The target is a transcriptional regulator from Bacteroidota.

Target sequence: MDRHWNTEKLNKYLSRIDGAIMAGKYNLAVKLAHRCLKQYYASFIKLYDVPLEQLQPDNVRYMAITICRYLNSYFRKCGIPYSERRLMFISLVSNVIFIATMNLYDSRDDYLADKAMATYARENVGSIISYMMRYFS

Starting nanobody, numbered sequentially along the chain: QVQLQESGGGLVEAGGSLRLSCLGSGLYSSLSDMGWFRQAPGKEREFVASISRSDGSTNYADSVKGRFTISRDNAKNTVYLQMSSLKPEDTAVYYCAGLTPSRDLVWGQGTQVTVSS

Folding the sequences together gives this model.
Amino acid sequence: MDRHWNTEKLNKYLSRIDGAIMAGKYNLAVKLAHRCLKQYYASFIKLYDVPLEQLQPDNVRYMAITICRYLNSYFRKCGIPYSERRLMFISLVSNVIFIATMNLYDSRDDYLADKAMATYARENVGSIISYMMRYFS
Amino acid sequence: QVQLQESGGGLVEAGGSLRLSCLGSGLYSSLSDMGWFRQAPGKEREFVASISRSDGSTNYADSVKGRFTISRDNAKNTVYLQMSSLKPEDTAVYYCAGLTPSRDLVWGQGTQVTVSS
């Protein structure tokens, strides 16, 4: 049974991503970052019964859209100050990581992640999940 | 600011062993990972091994896996590379490196390892 996400679980993923970056394995780093984000989003959707559209695709892009819609409603309902632009940023960043990962799985051997993309994915996955964990333990 | 100082390099016969040390100073705790790279004459610097500061997980280049062991002593801010079953192909300048928060590498000055046949 999947456990509730906590700081220890997040740090274990981030350590794996950082190790891949240090070793110059940037494709692996991007794939790990995407896996981390997808697993967190899937766990969040299940734990908080986030409403899903009936035919919603099972990928990080649509999970982020769904979660950001839920967060907007939740913060307004609870009277919690928040930035709508930050939720837009979370959704856009999730899509960038999704697309970067799909390019790596495309059957062409020419696409390779670079250090800049790996660093981007690592920093934003850490930031997004830490932000959400501040409000959802 | 982080400073890295290597020690332990030298001349060793093929099949021998050598232990490299890397002492970190300054903002050592800012580095997420530490490790070793090497550069043989006429070749590009290549990754050898790394260890995570937080959970101790390791990575090795395929060419050294099973022969080299990376370890750490966080109390001494030191990372070690135990090299065994050395080959002439392992001859290189070995550099200690650390991964900064910006995911750039900070470098030591290097220590020469020479493996004679």
């Amino acid at each position: 049974m999947d456990r509730h996400w906590n700081t220890e679980k997040l740090n274990k993923y981030l350590s794996r991503i950082d190790g891949a970056i240090m070793a110059g394995k940037y494709n692996l780093a991007v794939k790990l970052a995407h896996r981390c984000l997808k697993q967190y989003y899937a766990s969040f959707i299940k734990l908080y019964d986030v409403p899903l559209e009936q035919l919603q695709p099972d990928n990080v892009r649509y999970m982020a859209i769904t979660i950001c819609r839920y967060l907007n409603s939740y913060f307004r309902k609870c009277g919690i100050p928040y930035s709508e632009r930050r939720l837009m940023f979370i959704s856009l960043v999730s899509n960038v990581i999704f697309i970067a990962t799909m390019n790596l799985y495309d059957s062409r051997d020419d696409y390779l992640a670079d250090k800049a993309m790996a660093t981007y994915a690592r920093e934003n996955v850490g930031s997004i999940i830490s932000y959400m964990m501040r409000y959802f333990s | 600011q982080v400073q890295l100082q290597e020690s332990g390099g030298g001349l060793v016969e093929a099949g021998g062993s050598l232990r490299l040390s890397c002492l970190g100073s300054g903002l050592y705790s800012s580095l997420s990972d530490m490790g070793w790279f090497r550069q043989a004459p006429g070749k590009e610097r290549e990754f050898v091994a790394s260890i995570s500061r937080s959970d101790g997980s390791t990575n090795y280049a395929d060419s050294v896996k099973g022969r080299f062991t990376i370890s750490r002593d966080n109390a001494k801010n030191t990372v070690y590379l135990q090299m065994s079953s050395l080959k002439p192909e392992d001859t290189a300048v070995y550099y200690c490196a650390g991964l900064t928060p910006s995911r750039d590498l900070v470098w030591g000055q290097g220590t020469q390892v020479t493996v004679s046949s």

All structures and binding effects here are computed predictions, and experiments might show otherwise.

## Candidate 1

Q: Should S to T at binder position 50 be considered a predicted gain of binding?

A: No, it is a large predicted loss. S50, in CDR2, rests against target M22, and with threonine no reliable binding arrangement emerges. The spot may be too tight for an extra methyl group.

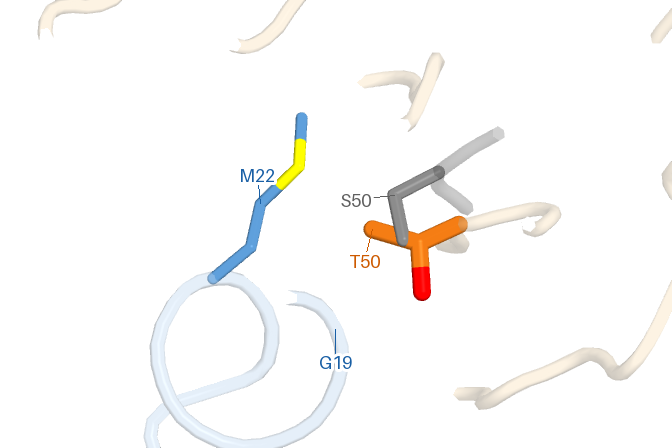
S to T at position 50 near target G19 and M22, with the old side chain gray, the new one orange and target residues blue. Each close-up shows one of several predicted models, with close polar atoms joined by dashes; a bond that most other predictions lack is treated as absent in the text.

## Candidate 2

Q: What does G to S at position 98 do to predicted affinity?

A: It lowers it sharply. G98, in CDR3, only grazes target M22, yet the serine variant cannot be placed with confidence. Perhaps the loop needs glycine's small size or flexibility.

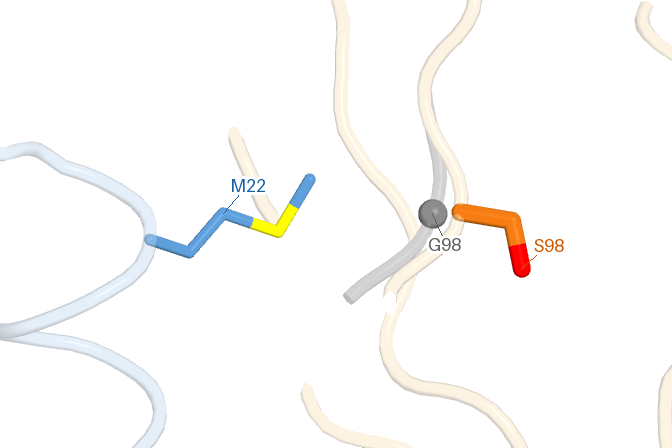
G to S at position 98, overlaid on the earlier pose, with target M22.

## Candidate 3

Q: Do G to Y at position 35 and R to Y at position 103 help or hurt predicted binding?

A: They hurt badly, leaving no dependable pose. G35, in CDR1, just brushes target M22. R103, in CDR3, forms a salt bridge with target D18, packs against I21, T119 and the like-charged R122, and makes a backbone hydrogen bond to K115. Crowding at 35, the missing salt bridge, or both could be responsible.

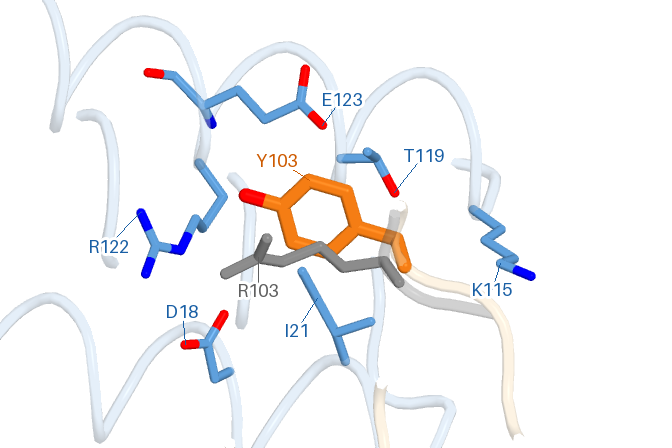
R to Y at position 103, overlaid on the earlier pose, with target D18, I21, T119 and R122.

## Candidate 4

Q: Is D to K at position 33 expected to increase affinity?

A: No, a large decrease is expected. D33, in CDR1, lies against target D18 and M22. Reversing its charge should relieve repulsion from D18, yet the pose becomes uncertain. Charge pairing alone seems a poor guide here.

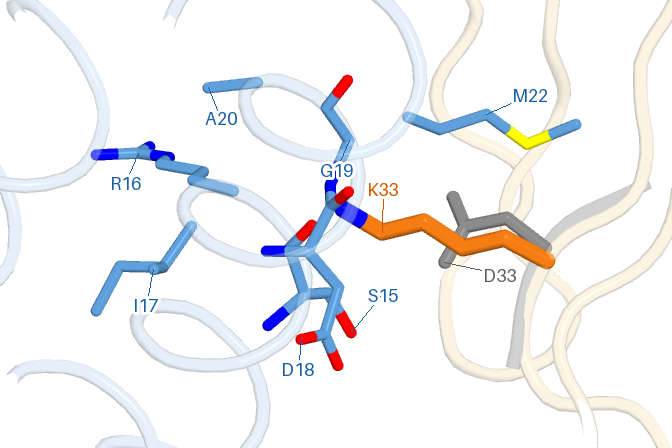
D to K at position 33, overlaid on the earlier pose, with target D18, G19 and M22.

## Candidate 5

Q: Does M to V at position 34 strengthen predicted binding?

A: Yes, it does, and V34 enters the incumbent. Both side chains scarcely reach target M22, and binder S54 loses its hydrogen bond to target S15, so the contacts do not explain the gain. Position 34 usually faces a nanobody's core, so valine may act by adjusting CDR1.

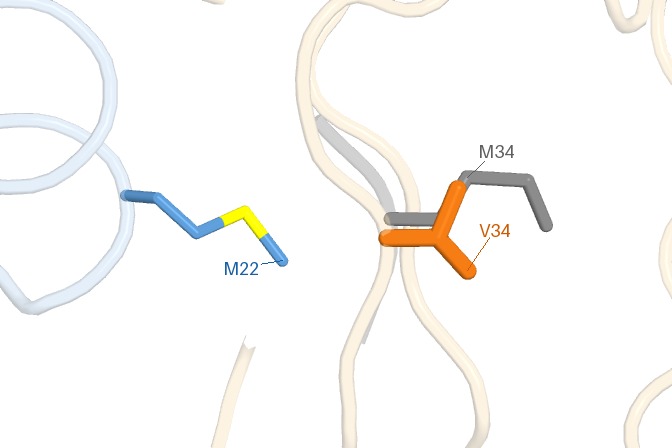
M to V at position 34, with target M22.

## Candidate 6

Q: Should D to R at position 33 with D to P at position 55 count as a predicted gain?

A: No, the pair loses predicted binding. R33 packs against target G19 and M22 without pairing with D18, while proline removes the hydrogen bond from D55, in CDR2, to target S15. New contacts from binder F37, S57 and N59 evidently do not compensate, and either substitution could be at fault.

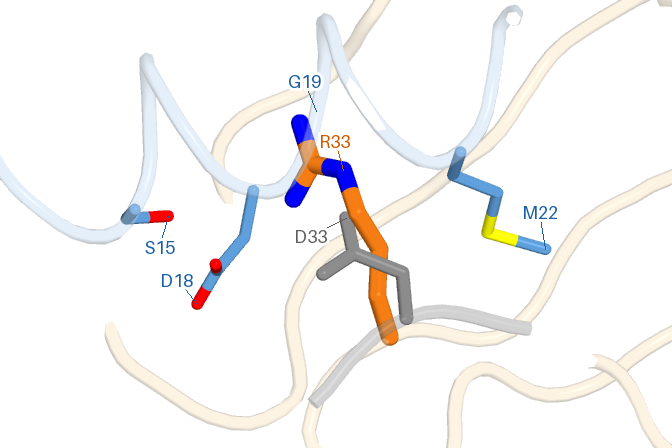
D to R at position 33, with target S15, D18, G19 and M22.

## Candidate 7

Q: What do P to I at position 101 and R to W at position 103 do to predicted affinity?

A: They lower it, and the nanobody docks differently. Position 101 loses its faint touch on target E123, and W103 lies against target K25 and L28, away from arginine's partners. A bulky ring or a loop freed from proline could drive the shift.

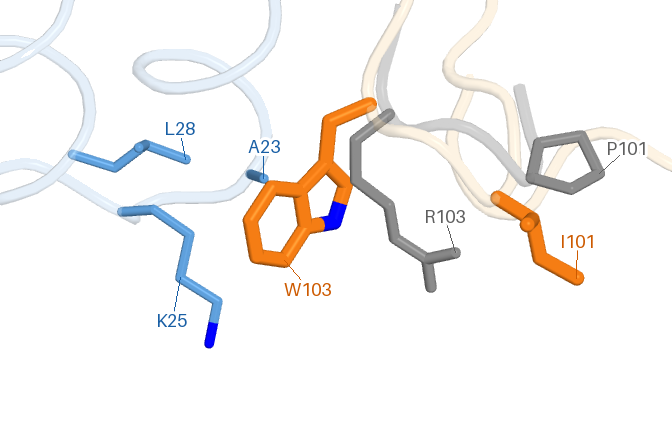
P to I at 101 and R to W at 103, with the old binder overlaid on the new pose, near target A23, K25 and L28.

## Candidate 8

Q: Does S to Y at position 57 help or hurt predicted binding?

A: It helps, and Y57 joins V34 in the incumbent. The CDR2 serine hardly reaches target S15, whereas tyrosine packs against target R16. An aromatic ring suits arginine's long chain and flat, charged tip, which plausibly explains the gain.

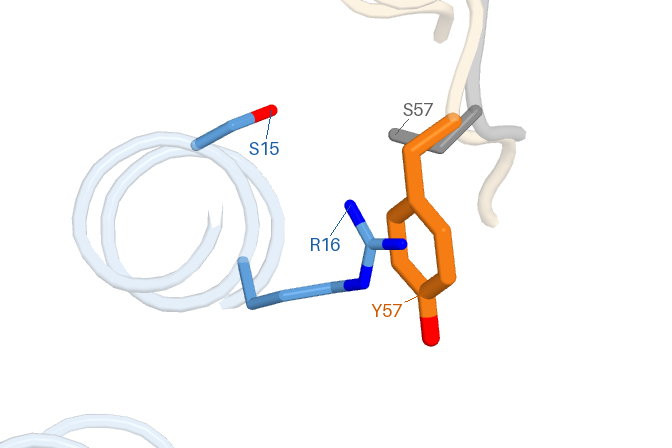
S to Y at position 57, with target S15 and R16.

## Candidate 9

Q: Is R to F at position 103 expected to increase affinity?

A: No, a steep decrease is expected, with no trustworthy pose. Phenylalanine cannot keep the salt bridge to target D18. In this incumbent, where binder D33 also sits near D18, that may leave two negative charges unbalanced.

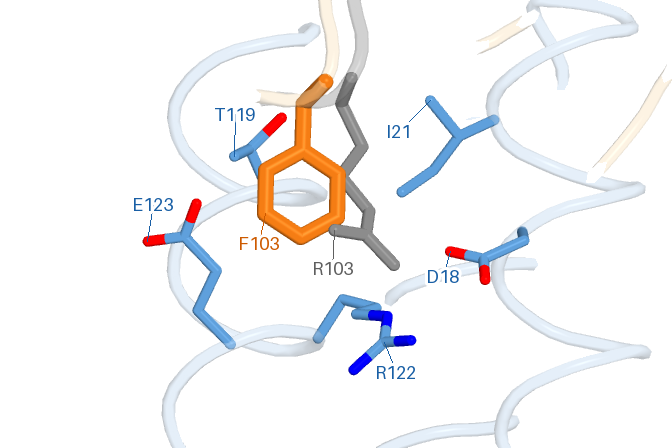
R to F at position 103, overlaid on the earlier pose, with target D18, I21, T119 and R122.

## Candidate 10

Q: Does S to N at position 54 strengthen predicted binding?

A: No, it stays about the same, and the incumbent stands. S54 now only skims target S15 and asparagine makes no lasting contact, so little seems to be at stake.

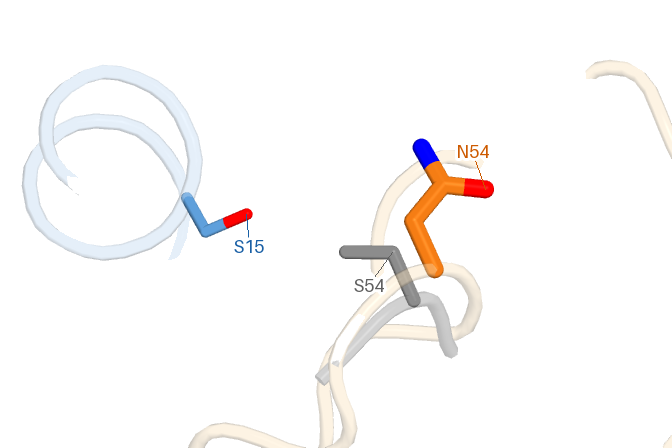
S to N at position 54, with target S15.

## Candidate 11

Q: Should S to V at position 50 with S to Y at position 52 be considered a predicted gain?

A: No, predicted binding falls heavily and no clear pose remains. S50 packs against target M22, and S52 hydrogen bonds to target S15. Valine branches as threonine does, so it may crowd the same spot, but the tyrosine could be equally disruptive.

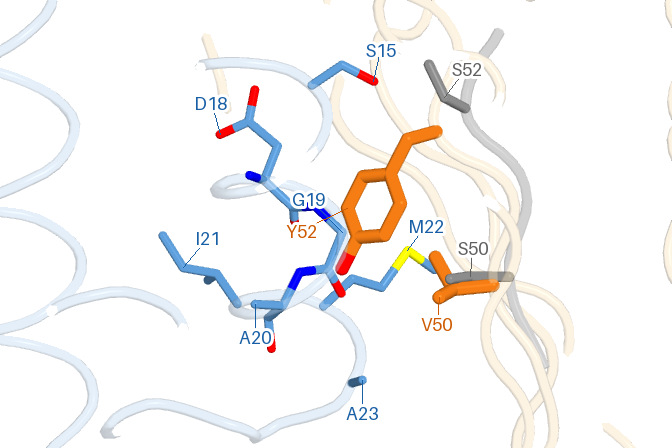
S to V at 50 and S to Y at 52, overlaid on the earlier pose, with target S15, G19 and M22.

## Candidate 12

Q: What does L to I at position 105 do to predicted affinity?

A: Nothing meaningful, so leucine stays. L105, in CDR3, packs against target M22, while isoleucine only grazes it. This contact apparently tolerates some loosening.

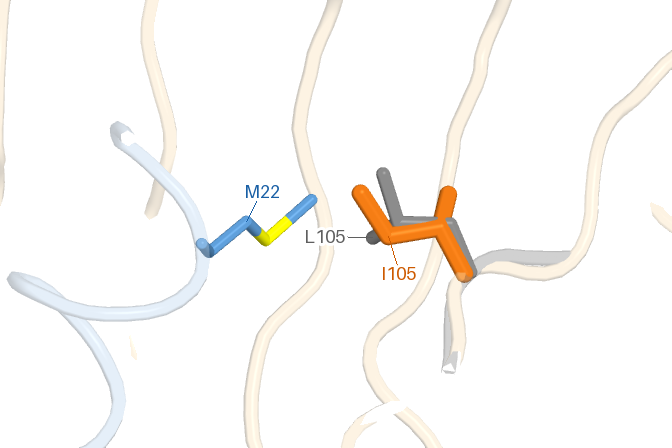
L to I at position 105, with target M22.

## Candidate 13

Q: Does L to F at position 99 help or hurt predicted binding?

A: It hurts greatly. L99, in CDR3, fits against target D18 and M22, and phenylalanine yields no convincing complex. Both are hydrophobic, so the rigid ring's size or shape is the likelier problem.

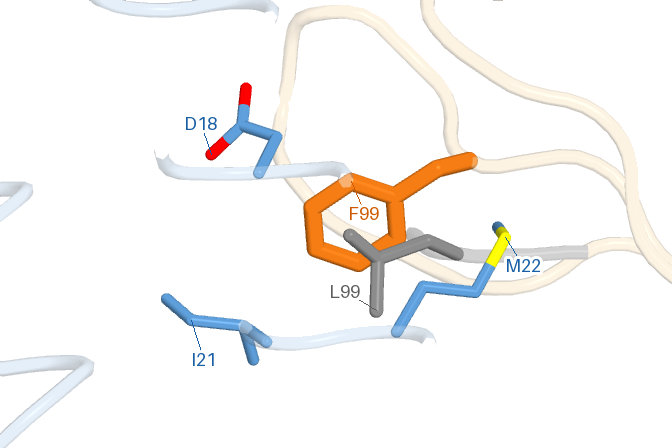
L to F at position 99, with target D18, I21 and M22.

## Candidate 14

Q: Are D to T at position 33 and D to N at position 55 expected to increase affinity?

A: No, little change is expected, and neither is kept. T33 ends the repulsion from target D18 and packs against M22, while binder S32 gains a hydrogen bond to D18. N55 keeps the bond to target S15 and adds one to the backbone of N11, but loses aspartate's salt bridge with R16. Gains and losses may cancel.

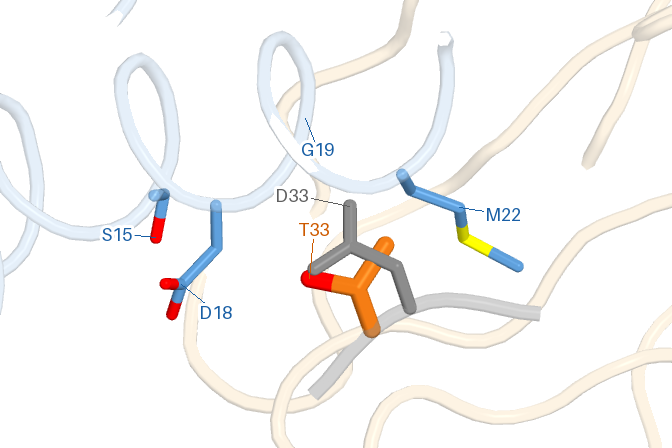
D to T at position 33, with target S15, D18, G19 and M22.

## Candidate 15

Q: Do D to M at position 33 and R to F at position 103 strengthen predicted binding?

A: Yes, they do, and both enter the incumbent. M33 packs against target D18, G19 and M22 without a repelling charge. F103 lies against target I21, T119, R122 and E123 and retains the backbone bond to K115. Binder S32 and S54 gain hydrogen bonds to target D18 and S15, and F37 replaces F47 against target M22.

F103 alone was very damaging in the same background, so its value depends on position 33. Possibly, once D33 is gone, arginine's balancing charge becomes dispensable. M33 is never tested alone.

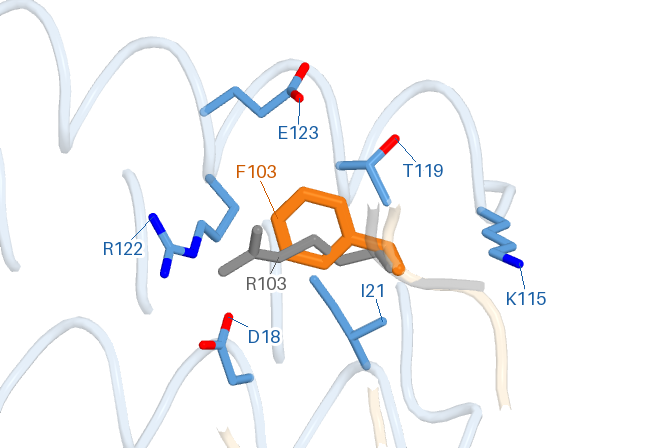
R to F at position 103, with target I21, K115, T119, R122 and E123.

## Candidate 16

Q: Should M to E at position 33 with F to R at position 103 count as a predicted gain?

A: No, it is a predicted loss. E33 touches the same target residues as methionine but brings back an acid. R103 restores the salt bridge to target D18, along with a like charge beside R122. Binder S54 and Y57 lose their contacts with target S15. The uncharged pair seems to suit this surface better.

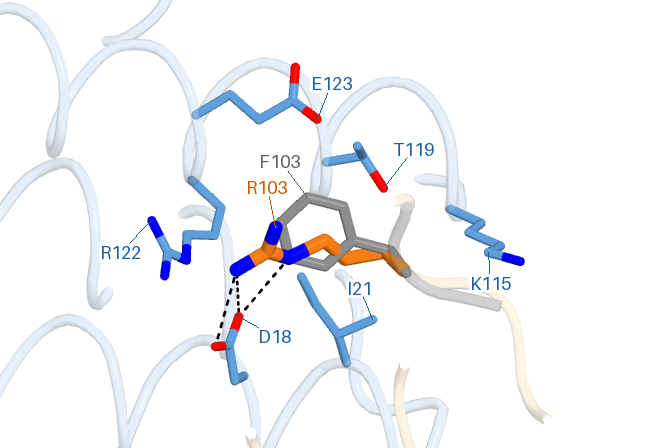
F to R at position 103, with target D18, I21, K115, T119 and R122.

## Candidate 17

Q: What do S to Y at position 52 and N to T at position 59 do to predicted affinity?

A: They lower it sharply. Y52 trades serine's hydrogen bond to target S15 for one to D18 and packs against both, while position 59 remains marginal beside target G19. Binder S32 and S54 lose their hydrogen bonds, and F47 replaces F37 against target M22. The ring may displace its neighbors, though T59 could contribute.

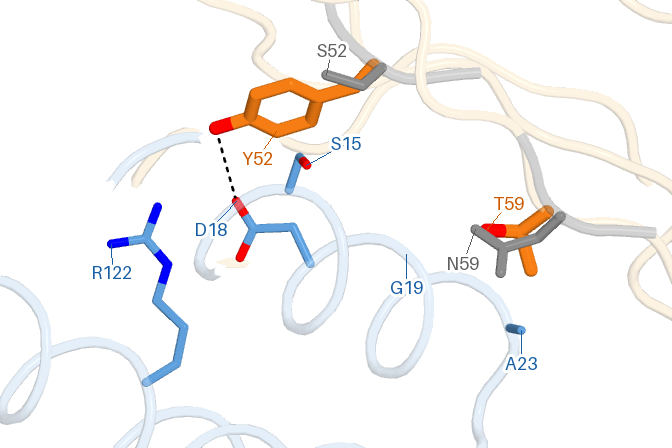
S to Y at 52 and N to T at 59, with target S15, D18, G19 and A23.

## What the predictions favor

The best design is candidate 15, predicted to bind far better than the start. It carries D to M at 33, M to V at 34, S to Y at 57 and R to F at 103.

Final sequence: QVQLQESGGGLVEAGGSLRLSCLGSGLYSSLSMVGWFRQAPGKEREFVASISRSDGYTNYADSVKGRFTISRDNAKNTVYLQMSSLKPEDTAVYYCAGLTPSFDLVWGQGTQVTVSS

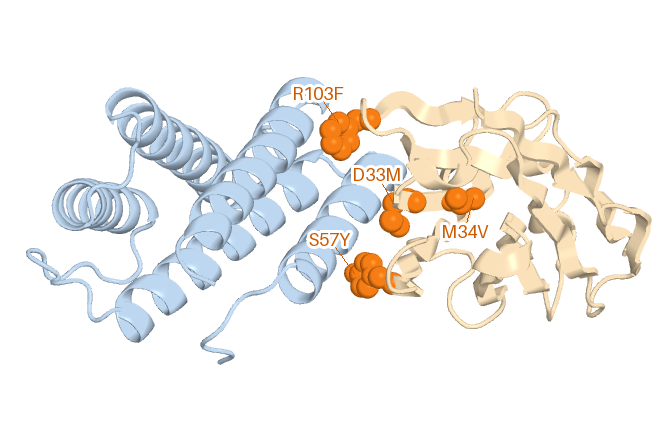
The final complex, with the target pale blue, the binder pale orange and the substituted side chains as orange spheres.

The predictions favor close, largely hydrophobic packing around the target's helical M22, supplied by binder M33, F37, S50 and L105, with F47 against A23 and L99 against D18. They favor small polar side chains at binder positions 32, 52, 54 and 55 for hydrogen bonds to target D18 and S15, an aromatic ring at 57 against target R16, and valine at 34. Binder D104 supplies a salt bridge to target K115. Phenylalanine at 103 suits the target patch around I21, T119 and R122 when paired with methionine at 33; with aspartate there, arginine is preferred.

The predictions argue against enlarging binder S50, G98 or L99 and against a positive charge at 33. Tyrosine at 35 or 52 is also suspect, though each is tested only alongside another substitution.